The target is a bacterial DUF302 domain-containing protein.

Target sequence: MKIKSYNNIFAVLLGGILLLGMSAPEESKDQEDNSKILVEIFLATQHKQNLAQIKKEFESFSITNVRAQFFRAGNPPQNIAIGKNITAPVARLAIKIAIDYNRGIKMLLPEERLSPNYIAIGTSIFDELFQVAISPEDLERLSDPSLTTSQFHALYKHLTGEDKRPQ

Starting minibinder sequence: SFEEKLRIILERVKRVMEEMGVPEEDREDVLEKARRFFTNFPGFDVEKITDEDLKKLVKFHLET

Here is the predicted structure of the unmutated complex.
């Protein structure tokens, strides 16, 4: 029964970190803003059975307002919207989900037009004015686990051209 | 105000659905999905959104 052993190992490591108090307080402070986050996920129907696991991953960040819709046929657009208040770890989770279940990300929605506490994966787009194409290399840059929240959003705005726009 | 902007764009969505011949039984659901979309994109500019844009939005929500 390897699964129970792995759970015990993870519990000991997390318990040790909490006992030392070194990393847990900073992570819990970030979770205060996460209670306001709405996640909208559009998925092909074949991924219905994966929704429970996806919700558990967001729950680990105290994000419980996760709404899913399923395409009757075909696939959602390969886009993502990440609001300005989303932390880098949460943004990386959203990107991972898009890679795993929506075949990657080809378009970003500019964050200046978004609710700051909002994530959308595979959402509607009605014109290129609301989304900006990115390359696979750009997606790799956004996925870099070393990005801080400030660095993530600076890169996101750069890729959408928002750092060049007046007002 | 945002509430006024939202009202204006959703009224346009209603007219676009009628023009597209969206079945009556689908219109309330599509409208609610459109409301959620614009509520979460509050920076939208009503003057820059065309009826063709709204038709694409309606099509998207008919497919879900």
């Amino acid at each position: 029964m390897k699964i129970k052993s792995y759970n015990n190992i993870f519990a000991v490591l997390l318990g040790g970190i909490l006992l030392l108090g070194m990393s847990a307080p900073e992570e819990s402070k970030d979770q205060e803003d996460n209670s306001k986050i709405l996640v909208e996920i559009f998925l092909a129907t074949q991924h219905k059975q994966n929704l429970a696991q996806i919700k558990k991953e967001f729950e680990s960040f105290s994000i419980t307002n996760v709404r899913a819709q399923f395409f009757r046929a075909g696939n959602p657009p390969q886009n993502i919207a990440i609001g300005k208040n989303i932390t880098a770890p949460v943004a990386r989770l959203a990107i991972k989900i898009a890679i795993d279940y929506n075949r990657g990300i080809k378009m970003l929605l500019p964050e200046e037009r978004l609710s700051p506490n909002y994530i959308a994966i595979g959402t509607s787009i009605f014109d290129e004015l609301f989304q900006v194409a990115i390359s696979p290399e750009d997606l790799e840059r956004l996925s870099d686990p070393s990005l801080t929240t400030s660095q993530f959003h600076a890169l996101y705005k750069h890729l959408t051209g928002e750092d060049k726009r007046p007002q | 105000s945002f509430e006024e902007k939202l009202r204006i764009i959703l009224e346009r969505v209603k007219r676009v659905m009628e023009e597209m011949g969206v079945p009556e039984e689908d219109r309330e659901d599509v409208l609610e999905k459109a409301r959620r979309f614009f509520t979460n994109f509050p920076g939208f500019d009503v003057e820059k959104i065309t009826d063709e844009d709204l038709k694409k939005l309606v099509k998207f929500h008919l497919e879900t």

All structures and outcomes here are computational predictions, not measurements.

Q: Which way does predicted affinity move with p.Lys56Phe in the starting binder, our initial template?

A: Sharply downward. Lys56, in binder helix 3, only grazes target Ile125, Phe126 and Asp127, yet the phenylalanine design has no reliable docked position. This edge may suit a flexible, charged side chain better than a rigid ring.

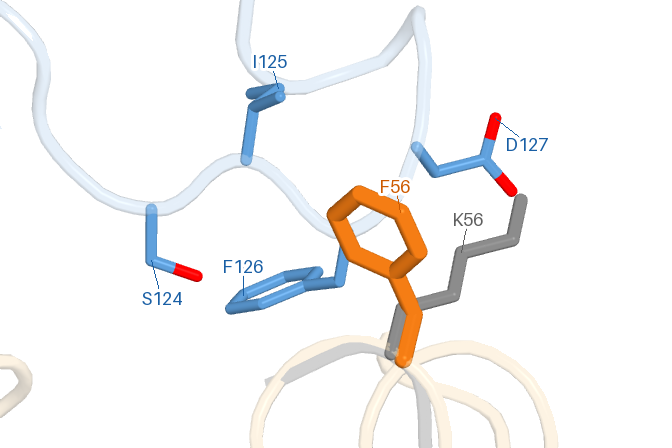
p.Lys56Phe overlaid on the template's pose near target Ile125, Phe126 and Asp127, with the old side chain gray, the new one orange and target residues blue. Here and below, any dashes link polar atoms that lie close in one sampled model; some don't hold up in repeat predictions, and the text doesn't count them.

Q: Any predicted binding penalty from p.Leu62Arg?

A: Yes, a large one. Leu62, in binder helix 3, just brushes target Arg72, and the design cannot be placed confidently. A second positive charge near Arg72 may be unwelcome.

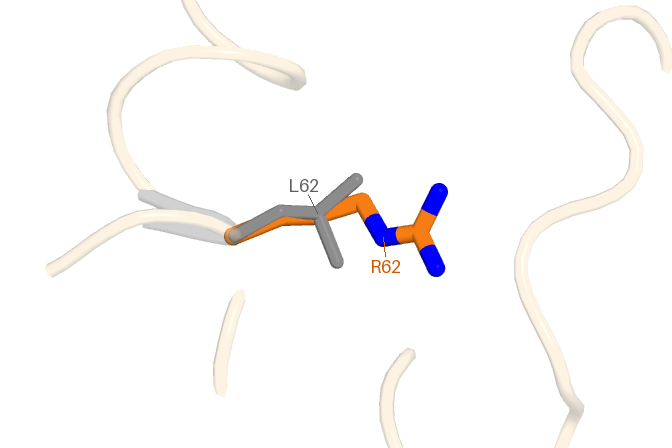
p.Leu62Arg overlaid on the template's pose, with no target residue close enough to draw.

Q: Is p.Phe38Glu modelled to bind tighter, looser or the same?

A: Much looser. Phe38, in binder helix 2, rests against target Phe126, and with glutamate no dependable pose emerges. A charged carboxylate is probably a poor replacement for ring-to-ring packing.

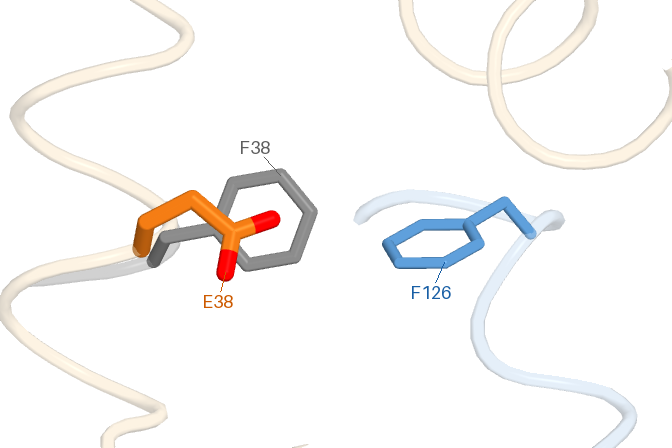
p.Phe38Glu beside target Phe126.

Q: Is the p.Phe41Arg design predicted to bind less or more avidly than the template?

A: More avidly, and it becomes the template. In the binder loop after helix 2, Phe41 lies against target Leu109, Leu114 and Tyr118. Arginine instead hydrogen-bonds to target Tyr118 and Thr123 and forms a salt bridge with Asp127. Its long reach and charged tip apparently use polar partners that a phenyl ring cannot.

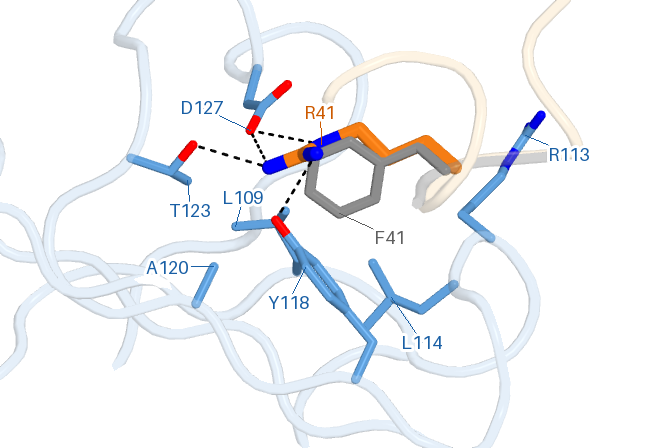
p.Phe41Arg among target Leu109, Leu114, Tyr118, Thr123 and Asp127.

Q: What is the expected binding outcome of p.Leu57Tyr + p.Glu63Leu?

A: Probably much diminished binding. In binder helix 3, Leu57 skims target Ser124 and Glu63 makes a backbone hydrogen bond with target Arg72. The design docks without confidence. Crowding by tyrosine or loss of the acid could be responsible, but the two cannot be separated.

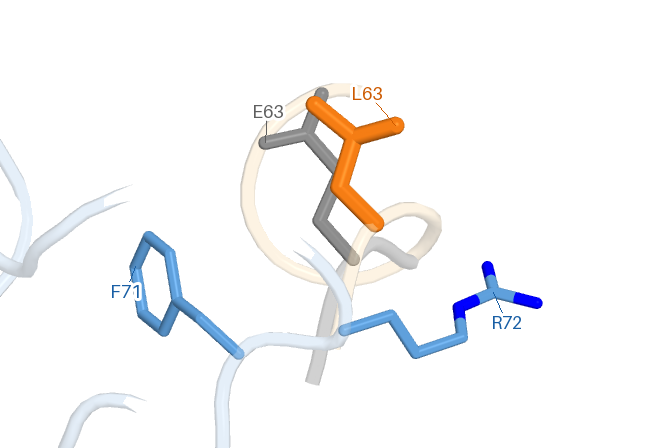
The p.Glu63Leu substitution overlaid on the template's pose near target Phe71 and Arg72.

Q: Is the p.Asp53His + p.Phe60Glu design predicted to hold the target as well as the template does?

A: No, far less well. In binder helix 3, His53 keeps aspartate's contact with target Phe126 and adds Leu129. Phe60 nestles among target Phe42, Phe71, Pro77, Thr123 and Ser124, whereas Glu60 engages only Ser124, with a hydrogen bond. Binder hydrogen bonds to target Gln69 and Arg72 also vanish. The vacated hydrophobic pocket is the likelier cause.

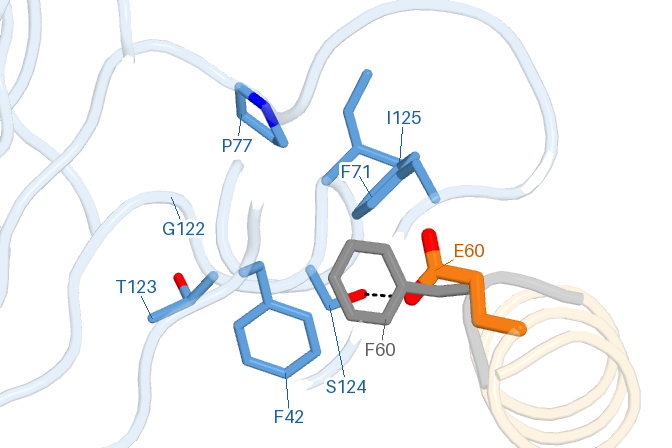
The p.Phe60Glu substitution among target Phe42, Phe71, Pro77 and Ser124.

Q: Which direction does computed affinity take with p.Leu57Arg + p.Phe60Glu?

A: Steeply downward. Binder Arg57 hydrogen-bonds to target Ser124 and leans on Phe126, while Glu60 bonds to target Ser124 and the Ile125 backbone. These gains apparently cannot offset losing the ring's packing, along with binder Lys33's bond to target Gln69 and Arg41's to Thr123.

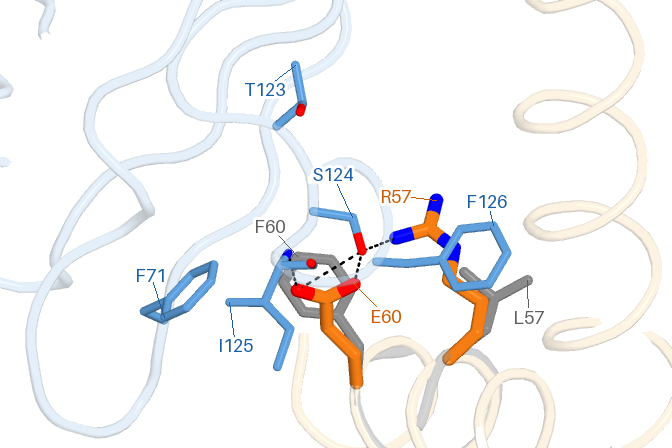
p.Leu57Arg + p.Phe60Glu near target Phe71, Ser124, Ile125 and Phe126, with the old binder overlaid on the new pose.

Q: Does p.Asn40Gln + p.Asp53His carry a predicted binding penalty?

A: Essentially none, and no bonus either, so the template stays. At the end of binder helix 2, Gln40 keeps asparagine's backbone bond with target Ser115 and its packing on Tyr118, adding another bond to Ser115 and contact with Leu38. Binder His53 still meets target Phe126. Both substitutions seem to preserve the existing roles.

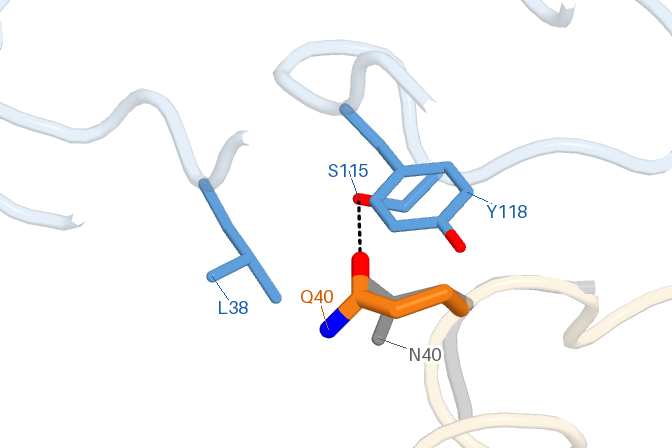
The p.Asn40Gln substitution beside target Leu38, Ser115 and Tyr118.

Q: What is the predicted verdict on p.Asn40Val + p.Arg41His: tighter, looser or the same?

A: Far looser, with no trustworthy pose. Valine removes binder Asn40's amide beside target Ser115 and Tyr118. Histidine, shorter and mostly neutral, is unlikely to reproduce binder Arg41's links to target Tyr118, Thr123 and Asp127. Either could contribute.

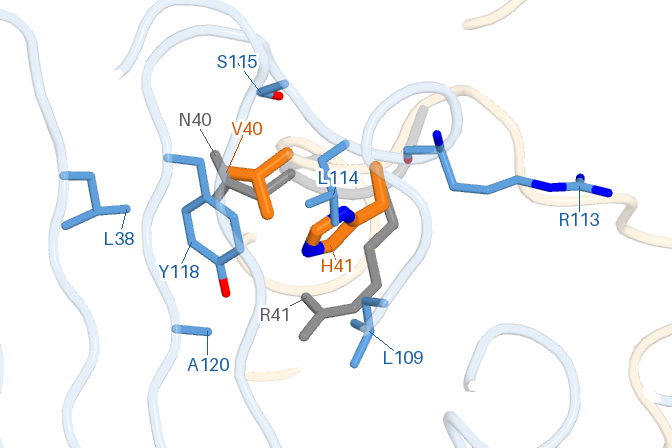
p.Asn40Val + p.Arg41His overlaid on the template's pose near target Leu114, Ser115 and Tyr118.

Q: Should we expect the p.Phe60Leu design to bind less or more avidly?

A: Much less avidly, by prediction. The binder loses its ring among target Phe42, Phe71 and Pro77, and no convincing complex results. Hydrophobicity alone seems insufficient here; size or aromatic shape probably matters too.

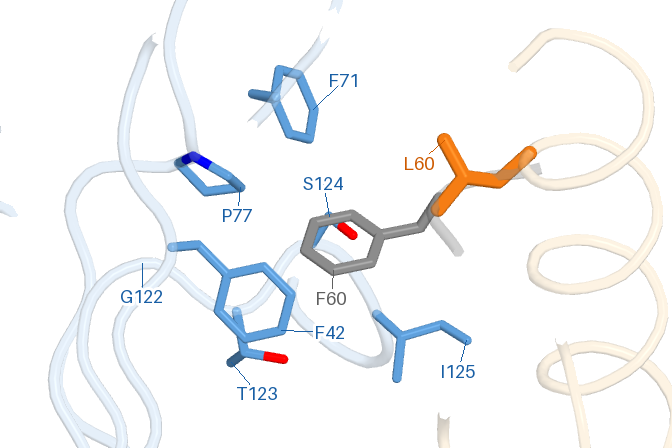
p.Phe60Leu among target Phe42, Phe71, Pro77, Thr123 and Ser124.

Q: What binding outcome is expected from p.Glu63Tyr?

A: Probably greatly reduced binding, as the pose becomes uncertain. Binder Glu63 holds target Arg72 through the backbone, which tyrosine could also do, so that contact does not explain the result. Both substitutions tried here remove a negative charge near Arg72, which may matter.

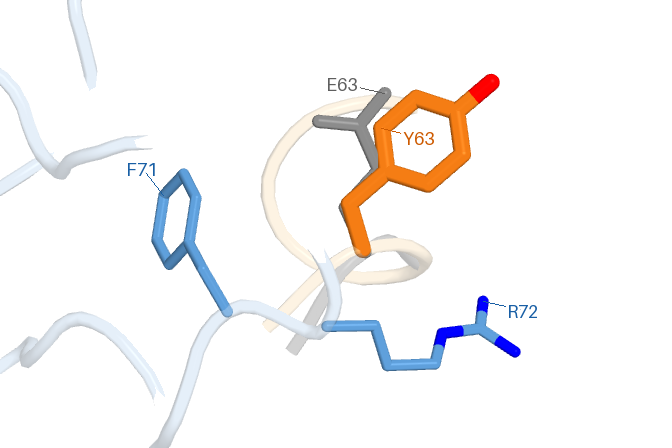
p.Glu63Tyr overlaid on the template's pose beside target Phe71 and Arg72.

Q: In the model, does the p.Arg41Lys design still hold on as well as the template?

A: No, it holds on less well. Binder Lys41 keeps the hydrogen bonds to target Tyr118 and Thr123 and touches Leu109 and Leu129, but loses the Asp127 salt bridge. Arginine's broader tip may engage more partners at once.

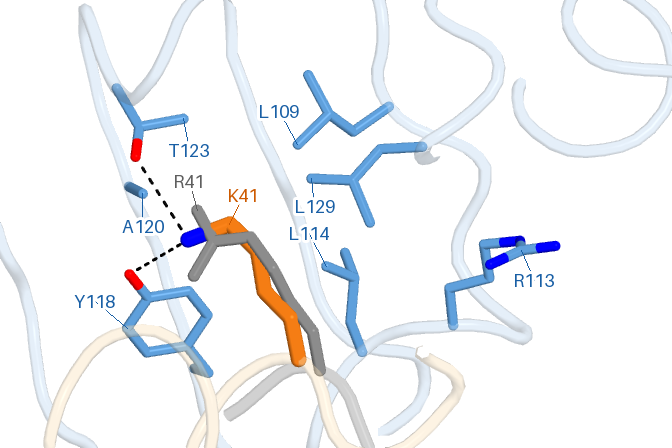
p.Arg41Lys among target Leu109, Tyr118, Thr123 and Leu129.

Q: Where does predicted affinity go with p.Phe60Glu alone?

A: Far downward. Binder Glu60 bonds to target Ser124 and the Ile125 backbone but gives up Phe42, Phe71, Pro77 and Thr123. This substitution is damaging enough by itself to account for both earlier designs containing it.

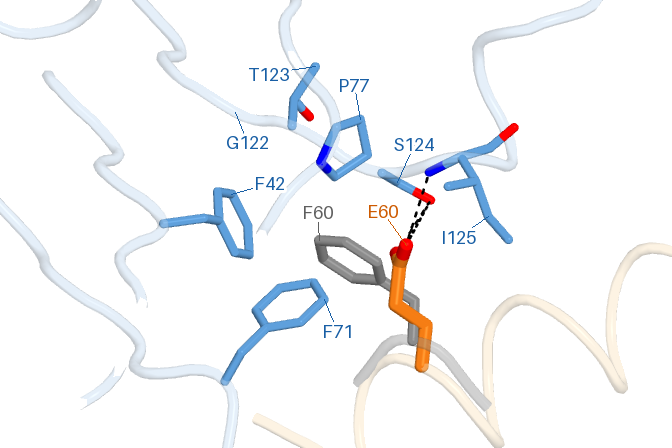
p.Phe60Glu among target Phe42, Phe71, Pro77, Ser124 and Ile125.

Q: Any modelled binding penalty from p.Lys48His?

A: None to speak of, nor a bonus, and the template is kept. Lys48, in a binder loop, has no lasting target contact. Histidine reaches target Phe130, but that contact seems too peripheral to count.

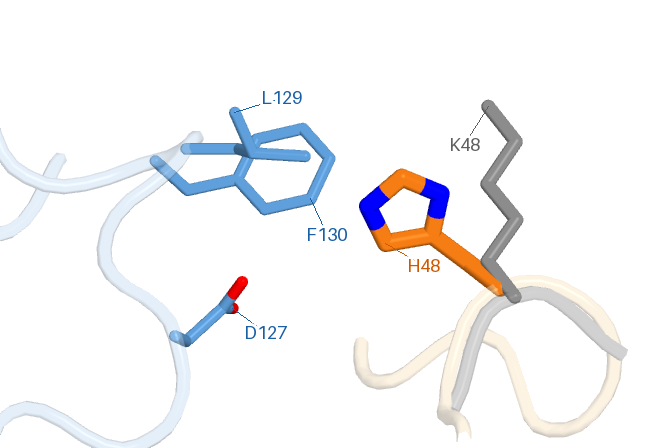
p.Lys48His near target Asp127, Leu129 and Phe130.

Q: Tighter, looser or the same: what is predicted for p.Asn40Ile?

A: Much looser. Binder Ile40 retains the backbone bond with target Ser115 and the packing on Tyr118, and binder Lys56 even gains a salt bridge with target Asp127, so contacts do not explain the drop. Perhaps this helix end prefers an amide to a β-branched side chain, consistent with the glutamine and valine designs.

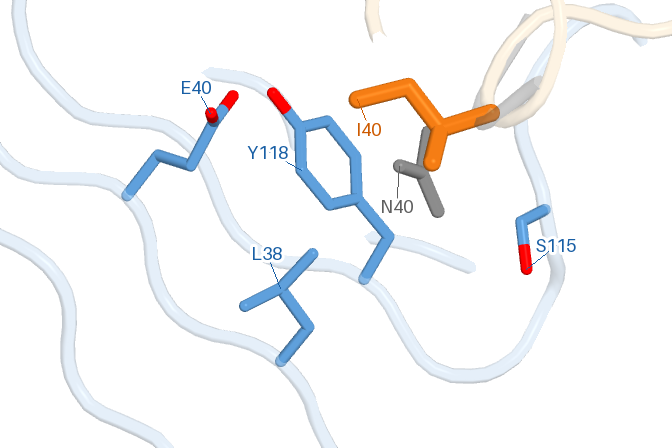
p.Asn40Ile near target Leu38, Glu40, Ser115 and Tyr118.

Q: Does the p.Arg36Ile design bind less or more avidly in the prediction?

A: More avidly, making it the new template. Arg36, in binder helix 2, forms a salt bridge with target Glu40 but sits close to the like-charged Arg67. Isoleucine packs against both, and relief from repulsion plausibly outweighs the lost bridge. Binder Asn40 also gains a hydrogen bond to target Ser115, and binder His61 a contact with target Phe42.

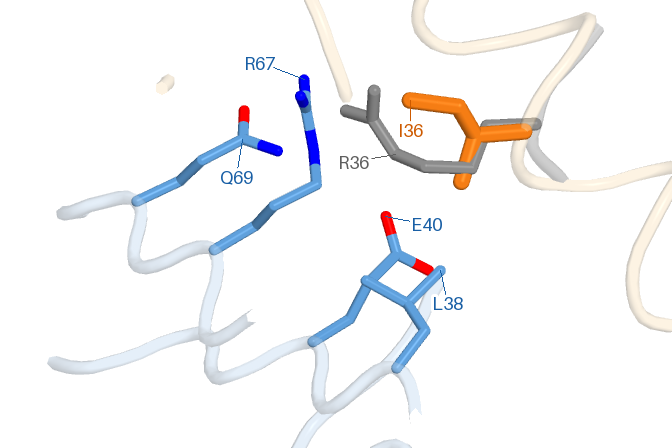
p.Arg36Ile beside target Leu38, Glu40, Arg67 and Gln69.

Q: What outcome is expected for binding with p.Glu19Lys + p.Lys33Leu?

A: Probably improved binding, and both substitutions enter the template. Position 19, in binder helix 1, makes no steady target contact either way. In helix 2, Leu33 keeps lysine's packing on target Gln69 without its hydrogen bond. Binder Phe37 gains contact with target Ser124 and Thr64 with Phe42, while a few other contacts lapse. Removing another positive charge near target Arg67 may help, but neither substitution is tested alone.

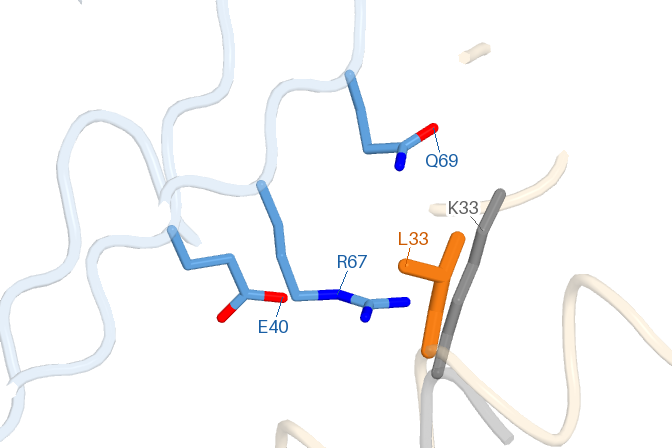
The p.Lys33Leu substitution near target Glu40, Arg67 and Gln69.

Q: Is the p.Ile49Phe design expected to hold on as well as the template?

A: No, far less well. Both residues, in the binder loop before helix 3, touch target Phe126. With the ring, however, binder Phe38 loses target Phe126, Phe37 loses Ser124, and Thr39 loses its backbone bond to Ser115. The added bulk probably displaces these neighbors.

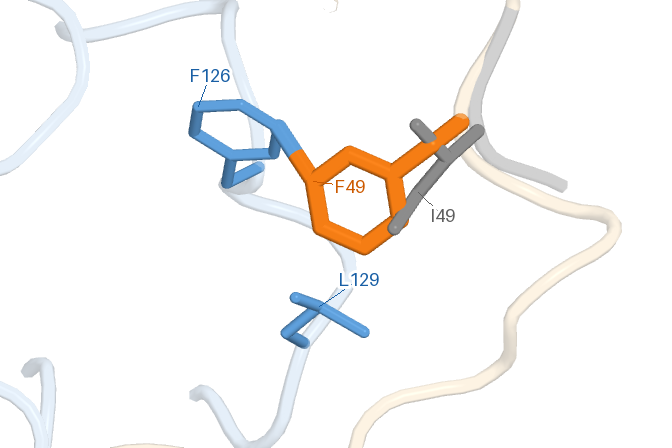
p.Ile49Phe near target Phe126 and Leu129, with the old binder overlaid on the new pose.

The best design overall carries p.Glu19Lys + p.Lys33Leu + p.Arg36Ile + p.Phe41Arg. It is predicted to bind far better than the starting binder, with a confidently modelled interface.

Final sequence: SFEEKLRIILERVKRVMEKMGVPEEDREDVLELARIFFTNRPGFDVEKITDEDLKKLVKFHLET

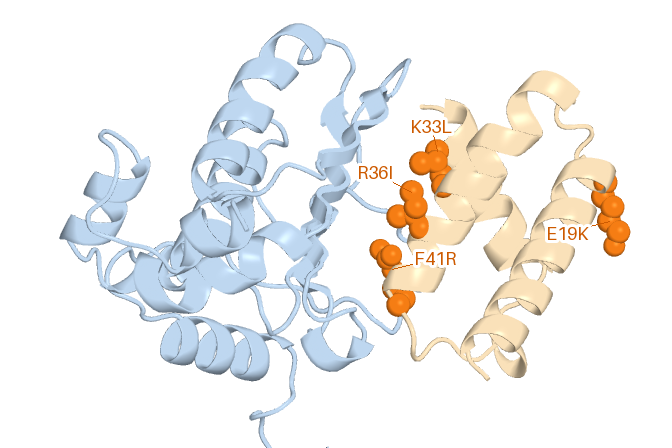
The whole final complex, with the target pale blue, the binder pale orange and side chains that differ from the start as orange spheres.

The predictions favor two hydrophobic anchors. Binder Phe60 fills the pocket of target Phe42, Phe71 and Pro77, where neither leucine nor glutamate serves. Target Phe126 is surrounded by binder Phe37, Phe38, Ile49, Asp53, Lys56 and Leu57; avoid an acid at 38 and a ring at 49 or 56.

Between helices 2 and 3, the predictions favor polar recognition: an amide at binder position 40 for target Ser115 and Tyr118, rather than isoleucine, and arginine at 41. Arg41's bonds to target Tyr118 and Thr123 persist in the final model, although its salt bridge does not.

Facing target Arg67 and Gln69, they favor an aliphatic side chain at binder position 36 and, less certainly, at 33. Near target Arg72, they favor keeping binder Leu62 and Glu63, avoiding arginine at the former and tyrosine at the latter.